Mutations in an antibody Fv directed against quinol monooxygenase YgiN

The antibody covered a surface of Streptomyces quinol monooxygenase YgiN where a helical stretch bearing charged side chains lay beside a largely hydrophobic loop and strand. All structures and effects on binding described here were inferred by computation, and none was measured.

Target sequence: MPIAAVMTFQGATLDQYDQALADMGFTPGGAAAPGELFHFATAIDGGIRITEIWESPDQFEAFTRDVVGPAAAKAGITELPEVSVVPIHNHLSA

Starting Fv: VH: QVQLKESGPDLVQPSQTLSLTCTVSGFSVTDYKVHWVRQPPGKGLEWVGTLESTGDTDYNSALKSRLSISRDTSKNQVFLKLSSLETEDTAMYYCTRLFLGYVYVGPKSYWGQGTSVTVSS VL: DIQMTQTTSSLSASLGDRVTFSCRASQDIGDYLNWYQQKPDGTVKLLIFYANYLGSGVPSRFSGSGSGTDYSLTIANLEQEDFATYFCQQYYSLPYTFGSGTKLEIK

Structure prediction before any mutation:
């Protein structure tokens, strides 16, 4: 069951995001994690928002636990994100 | 509504094979992993193994040589087989969907009622 | 394997009391720690995840604290339904090990 996950990190910066992403082994415009179908980051008032599409909720849970948590902590992001996860009914792309 | 229900024999003999079934409703076993956890009488909980949503398995190393976990996705069921039973395998057996997360997304565990298994000659 | 130690096997307390449960890991588990409540009938409920975050529908009288190897669960203003057994569990690495549990009994 594919899902959309929106993570909001209040107090975090795009510089911290860039550092965390590099530490996880990703490059701008490059490939996403195994099982991650799409990923983008935006600035918001007082923080950042990360939107992701995953093949399954289990893959999202494991990746956030095993990869995102350690990398976020190393980049100085100490608060857990606010997260919304919903199943995907349909998607269209260019 | 998420439910897990264990079923199987309550009395088995040493050296036999235990076969338990977990019947799942409210979610697909292809979307969420299911764990087997057991509790010997008067003792703590012991993780037995996990059926991943992909169908892959992870086993407690102490039980691995005797343990097999599998599923039937069409019936939404998970199976546990434990061979060469010993009296020390006497326990309440639970199938569960645990929350083992980093992010706050519906942090709730779902446990079956448990099924009591006694290994006795 | 990571050992989870709950050295106290039972505690006695009265309604309205504040109690604290302890759990020690044999190594740093990075706050990857859950607390569970097991009622006498065997039903199990997640109380706390990631050391100090409340599970869904868990009352605010429950709280978690600690880091590294030492973790605690606190219940303020004990109610009748709180008399149960409390287990910690690490999920830093497989096998996901549990503590032996601490039983809370009415005084």
């Amino acid at each position: 069951m594919p899902i959309a996950a929106v993570m909001t990190f209040q107090g975090a910066t795009l510089d911290q995001y860039d550092q965390a992403l590099a530490d996880m082994g990703f490059t701008p415009g490059g490939a996403a994690a195994p099982g991650e179908l799409f990923h983008f980051a935006t600035a918001i008032d007082g923080g950042i928002r990360i939107t992701e599409i995953w093949e399954s909720p289990d893959q999202f849970e494991a990746f956030t636990r095993d990869v995102v948590g350690p990398a976020a902590a190393k980049a100085g992001i100490t608060e857990l994100p606010e997260v919304s996860v919903v199943p995907i009914h349909n998607h269209l792309s260019a | 509504q998420v439910q897990l229900k264990e079923s199987g024999p309550d009395l088995v003999q040493p050296s036999q094979t235990l076969s338990l079934t977990c019947t799942v409703s409210g979610f697909s076993v292809t979307d969420y992993k299911v764990h087997w956890v057991r509790q010997p009488p008067g003792k703590g909980l012991e993780w037995v193994g996990t059926l991943e949503s992909t169908g892959d398995t992870d086993y407690n190393s102490a039980l691995k040589s005797r343990l097999s976990i599998s599923r039937d996705t069409s019936k939404n069921q998970v199976f546990l087989k434990l061979s060469s039973l010993e009296t020390e395998d006497t326990a309440m057996y639970y199938c569960t969907r645990l929350f083992l997360g980093y992010v706050y997304v519906g942090p709730k565990s779902y446990w079956g009622q448990g099924t009591s298994v006694t290994v006795s000659s | 394997d990571i050992q989870m130690t709950q050295t106290t096997s039972s505690l006695s307390a009265s309604l309205g009391d504040r109690v604290t449960f302890s759990c020690r890991a044999s190594q740093d588990i990075g706050d990857y720690l859950n607390w569970y409540q097991q009622k006498p009938d065997g039903t199990v409920k997640l109380l706390i995840f990631y050391a100090n975050y409340l599970g869904s529908g868990v009352p605010s009288r429950f709280s978690g604290s600690g880091s590294g190897t030492d973790y605690s669960l606190t219940i303020a203003n004990l109610e009748q339904e709180d008399f149960a057994t409390y287990f910690c569990q690490q999920y830093y690495s497989l096998p996901y090990t549990f503590g032996s549990g601490t039983k809370l009994e009415i005084k």

Numbering is sequential along each chain. HC and LC mark the antibody's heavy and light chains, and residues without a prefix belong to the target.

Initially, the third HC binding loop lay across F60, T64, L80, P81, V83 and V85, while the first two met M1, P57 and D58. LC tyrosines rested against R65 and L80. Each step mutated the running best, beginning with this design.

Step 1. HC V103Y replaced a valine that touched F60, T64, P81 and V83. Predicted affinity was essentially unchanged, and the mutation was not kept. The tyrosine contacted only F60, and HC V105 lost V85, so the larger side chain was accommodated without adding packing.

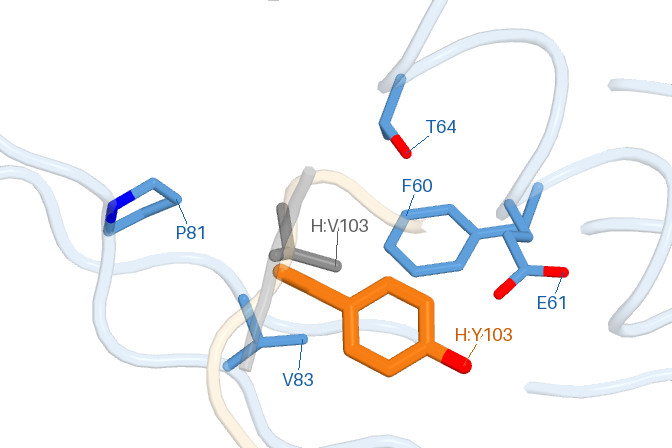
HC V103Y, with the old side chain in gray, the new one in orange, and target F60, T64, P81 and V83 in blue. Only one of the repeated predictions is pictured each time, with dashes for its possible hydrogen bonds; the text goes by what most predictions agree on, which may be fewer bonds.

Step 2. HC V103I added one carbon to the same valine, between the helix and the strand. The variant had much lower predicted affinity and was dropped. It could not be placed reliably on the target, and size alone was an unlikely cause, since tyrosine had been tolerated.

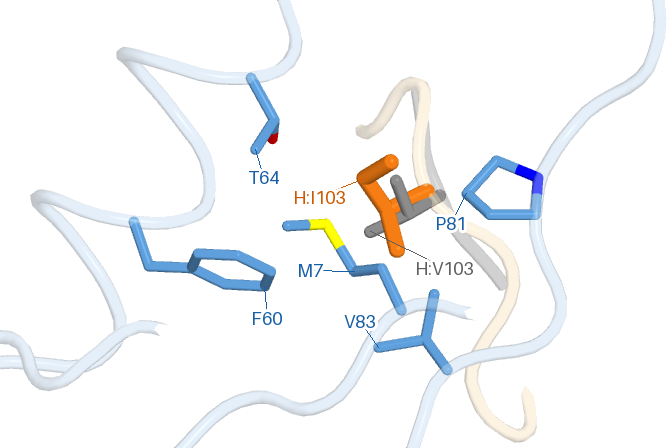
HC V103I near target M7, F60, T64, P81 and V83.

Step 3. HC V105K + LC Y32F + LC A51N + LC Y92D altered a valine lying on V83 and V85, a tyrosine hydrogen-bonded to the R65 backbone, and two residues without steady contacts. Predicted affinity was lower, and the set was discarded. No dependable pose emerged. Losing the hydrogen bond or putting a charge against the hydrophobic strand may have contributed.

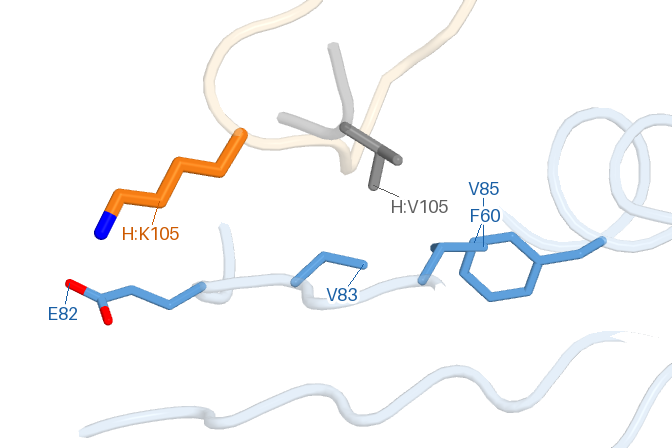
HC V105K near target F60, E82, V83 and V85.

Step 4. HC D31E + HC Y102R + LC Y32V changed the aspartate at M1 and P57, the tyrosine spanning T64, R65, G69, L80 and P81, and the tyrosine bonded to R65. The starting design stayed, as predicted affinity was far lower. The variant's placement was uncertain, but removing two rings and bringing an arginine near R65 were plausible costs.

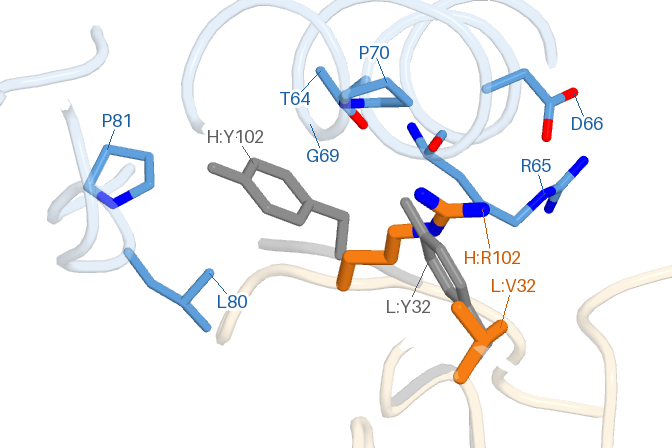
HC Y102R and LC Y32V overlaid on the earlier pose, with target T64, R65, D66 and L80.

Step 5. HC Y102F removed only the hydroxyl from the tyrosine bridging the helix and the L80 loop. Predicted affinity was again much lower, and the tyrosine was retained. The complex could not be modelled with confidence. The earlier contacts did not explain the loss, as they included no hydrogen bond from this hydroxyl.

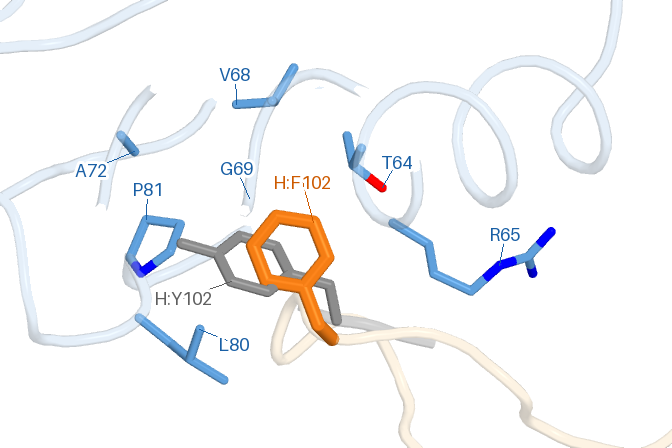
HC Y102F among target T64, R65, G69, L80 and P81.

Step 6. HC L100F + HC Y102W + LC Y32F changed three neighbors of R65, of which the first and last were hydrogen-bonded to it. The combination gave far lower predicted affinity and was set aside. Its contacts were unresolved, although crowding around R65 or loss of the LC hydroxyl could have been responsible.

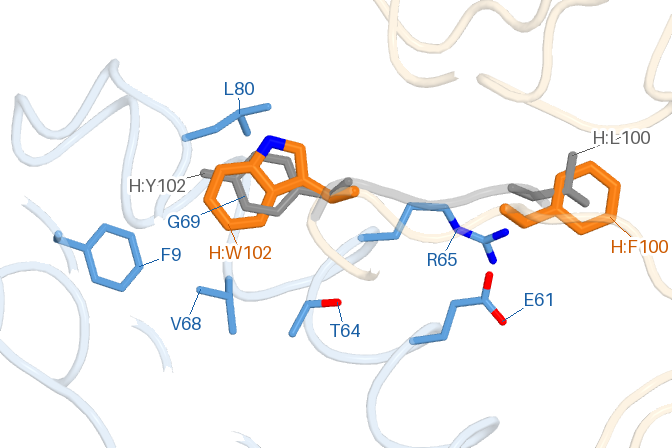
HC Y102W and HC L100F with target E61, T64, R65 and L80.

Step 7. HC V105F put a ring in place of the valine on V83 and V85. Predicted affinity held about level, leaving the running best as it was. The phenylalanine kept V85 and reached P57 and F60 but gave up V83, apparently an even exchange.

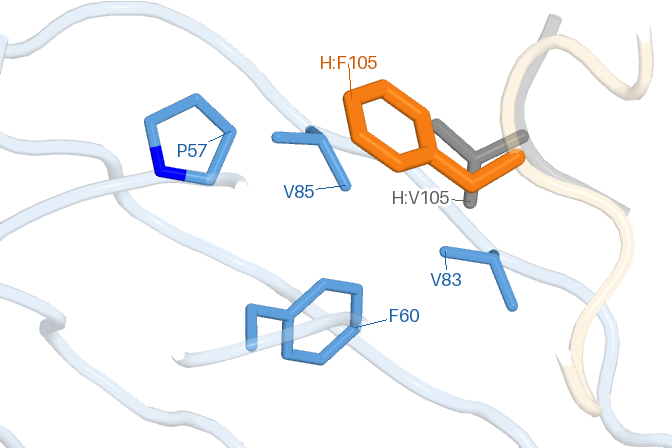
HC V105F beside target P57, F60, V83 and V85.

Step 8. HC L100K + HC Y102L + HC V105A + LC Y91W altered three residues touching R65 and shortened the valine on the strand. With much lower predicted affinity, the set was not adopted. No clear binding geometry was found. Positive charge near R65 and reduced packing were possible causes that could not be separated.

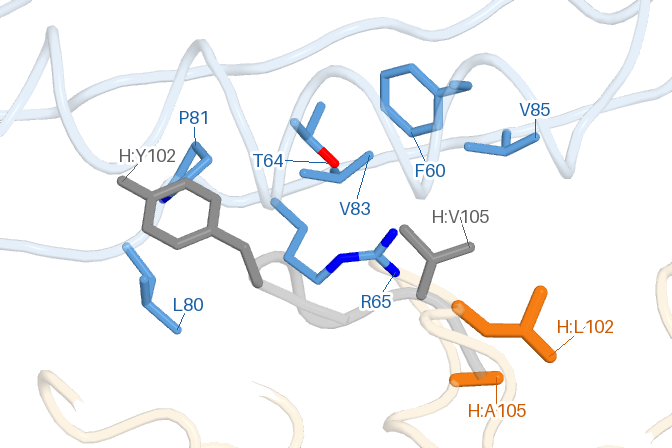
HC Y102L and HC V105A overlaid on the earlier pose, with target R65, L80, V83 and V85.

Step 9. HC Y32W + HC Y102L + HC V103Y changed the tyrosine on P57 and the adjacent pair that shared T64 and P81. Predicted affinity was higher, and this became the running best. HC W32 stayed on P57, HC L102 touched only R65, and HC K33 gained a salt bridge to D58. HC Y103 now reached a mostly hydrophobic patch formed by M7, F9, T64, V68, L80 and P81. Because HC V103Y alone had been neutral, its fit probably depended on the accompanying mutations, perhaps on room left by the smaller leucine.

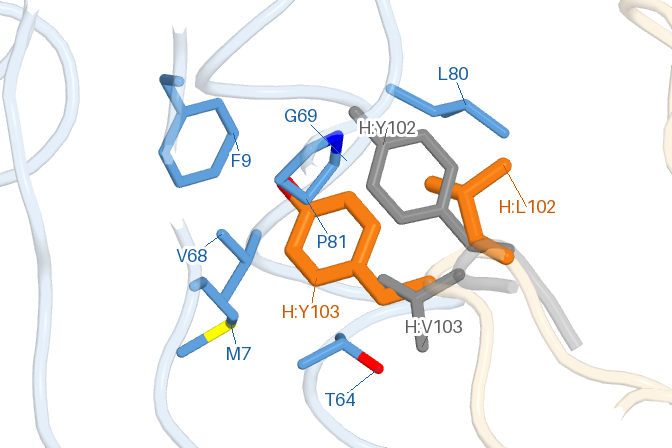
HC V103Y and HC Y102L with target M7, F9, T64, V68, L80 and P81.

Step 10. HC K33G removed a lysine side chain that paired with D58 but also lay near the positive R65. The result was much higher predicted affinity, and the mutation was carried forward. Glycine kept the backbone hydrogen bond to D58. HC S53 gained hydrogen bonds to S56 and D58, HC T54 met Q59, and the negative HC E52 no longer sat close to D58. Relief of repulsion and a closer fit likely outweighed the lost salt bridge.

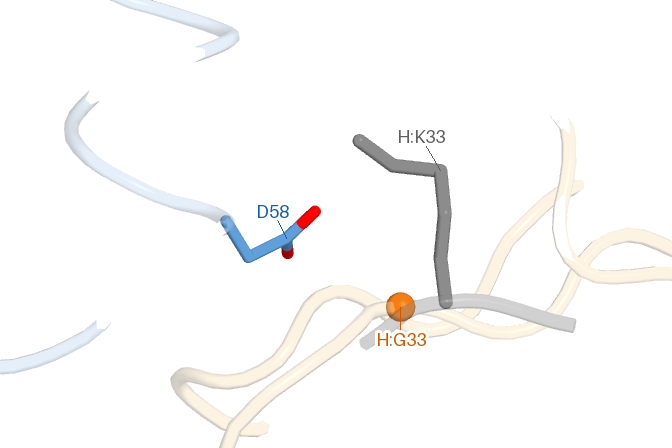
HC K33G beside target D58.

Step 11. HC Y104W + LC Y50D + LC Y91R replaced tyrosines resting on V85, L80 and R65, respectively. Predicted affinity was far lower, so all three tyrosines stayed. The pose was unreliable, but an acid beside hydrophobic L80 and an arginine beside R65 were both likely mismatches.

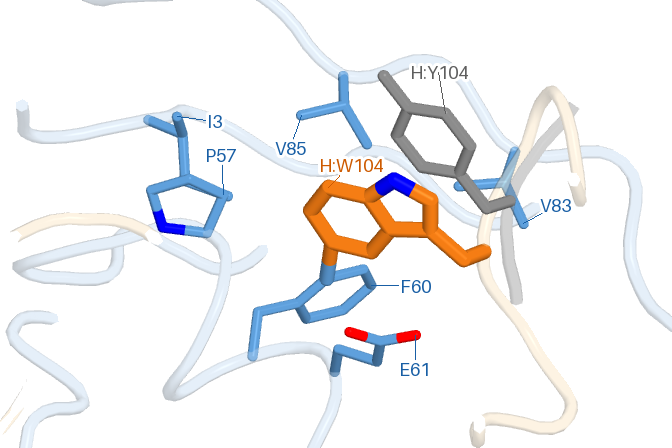
HC Y104W near target P57, F60, V83 and V85.

Step 12. HC V105T exchanged the valine on V83 for a polar residue of similar shape. There was little change in predicted affinity, and the running best stood. Threonine only grazed V83, suggesting that this contact contributed little.

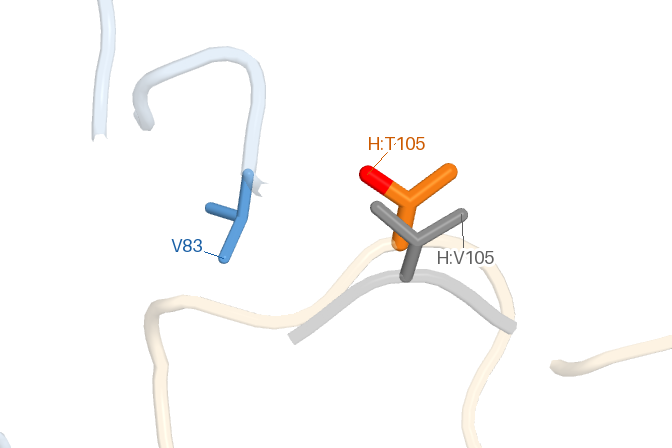
HC V105T beside target V83.

Step 13. HC T57A trimmed a second-loop residue that had no persistent target contact. Predicted affinity remained similar, and the mutation was left out. Alanine likewise stayed clear of the target.

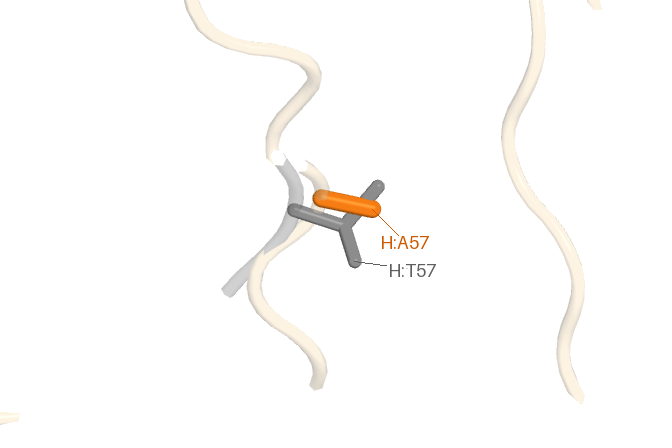
HC T57A, with no target residue near enough to be shown.

Step 14. HC E52K + HC Y104V + HC V105T + LC Y92S changed a glutamate at the fringe of D58, the residues on V85 and V83, and a tyrosine without steady contact. Higher predicted affinity made this the running best. HC K52 only brushed D58, HC V104 grazed V83, HC T105 lay against V83, and LC S92 remained unengaged. Reversing the charge near D58 may have helped, but the contacts gave no clear explanation and no single mutation could be credited.

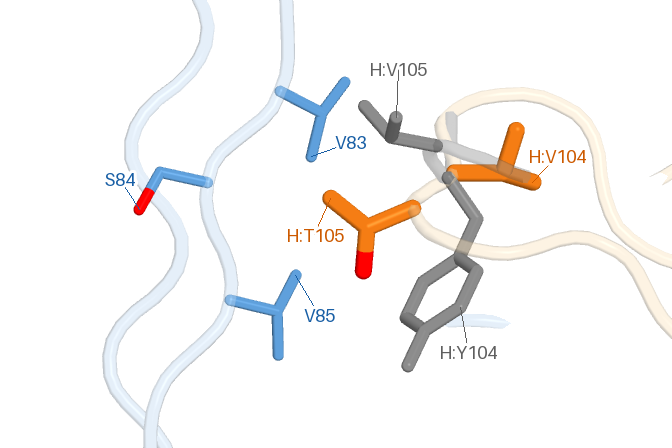
HC V105T and HC Y104V along target V83, S84 and V85.

Step 15. HC G33N + HC L100W + HC T105V + LC Y53E altered two residues with backbone hydrogen bonds, to D58 and R65, and two lying on V83 and L80. Predicted affinity came out far lower, and none was kept. The model gave no settled pose. Added bulk near the helix or a charge against L80 may have disrupted the fit.

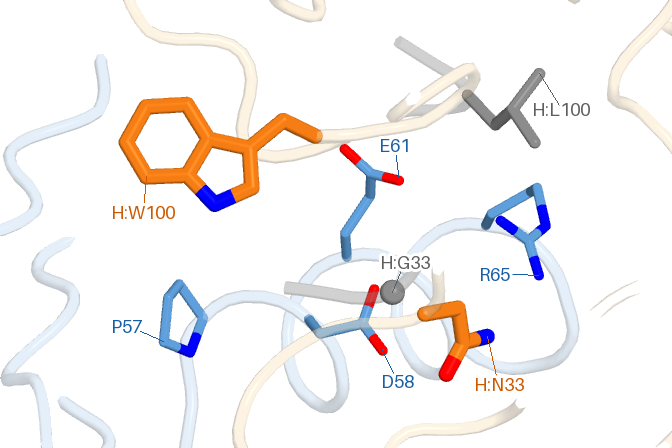
HC L100W and HC G33N overlaid on the earlier pose, with target P57, D58, E61 and R65.

Step 16. HC G106K added a long side chain at a third-loop position lacking steady contact. Predicted affinity was about the same, and glycine was retained. The lysine did not engage the target, while HC F99 gained E61 and HC T105 lost V83, changes that may have offset each other.

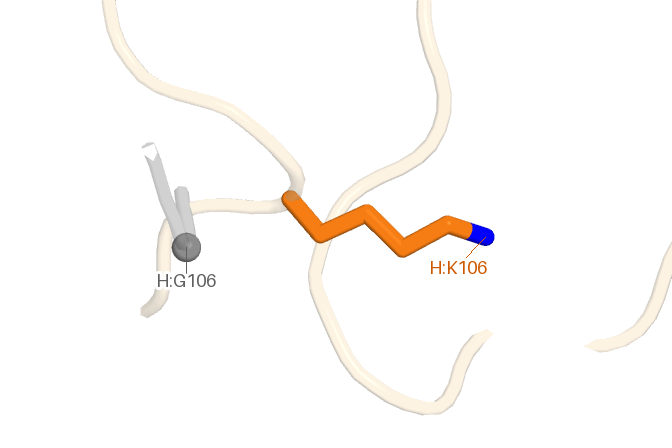
HC G106K, with the earlier antibody overlaid on the new pose and no target residue near enough to be shown.

The best design came from step 14 and carried HC Y32W + HC K33G + HC E52K + HC Y102L + HC V103Y + HC Y104V + HC V105T + LC Y92S. Its predicted affinity was much higher than that of the starting Fv, and its interface was modelled with confidence.

Final Fv: VH: QVQLKESGPDLVQPSQTLSLTCTVSGFSVTDWGVHWVRQPPGKGLEWVGTLKSTGDTDYNSALKSRLSISRDTSKNQVFLKLSSLETEDTAMYYCTRLFLGLYVTGPKSYWGQGTSVTVSS VL: DIQMTQTTSSLSASLGDRVTFSCRASQDIGDYLNWYQQKPDGTVKLLIFYANYLGSGVPSRFSGSGSGTDYSLTIANLEQEDFATYFCQQYSSLPYTFGSGTKLEIK

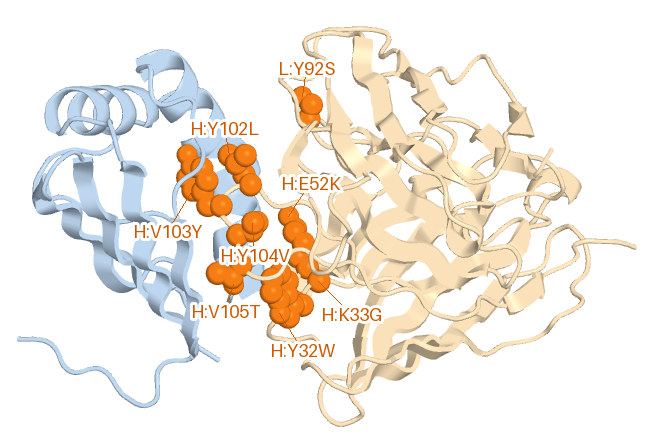
The final complex, with the target in pale blue, the antibody in pale orange, and side chains that differ from the start as orange spheres.

Overall, the predictions favored a close, hydrogen-bonded fit around D58, made by HC D31, HC G33 and HC S53, with HC W32 covering P57. Glycine in place of lysine at HC 33 was the only gain traced to one mutation. At the hydrophobic patch around M7, F9 and V68, they favored tyrosine at HC 103, accompanied by leucine at HC 102 and tryptophan at HC 32. R65 was held by the HC L100 backbone and by LC Y32, LC Y91 and LC Y96, while LC Y50 and LC Y53 covered L80. HC 57, HC 105 and HC 106 tolerated the single mutations tried.

The predictions disfavored HC Y102F and HC V103I in the starting design, conservative though both were. They also argued against positive charge or larger rings near R65 and acidic residues against L80, although that evidence came mainly from combined mutations.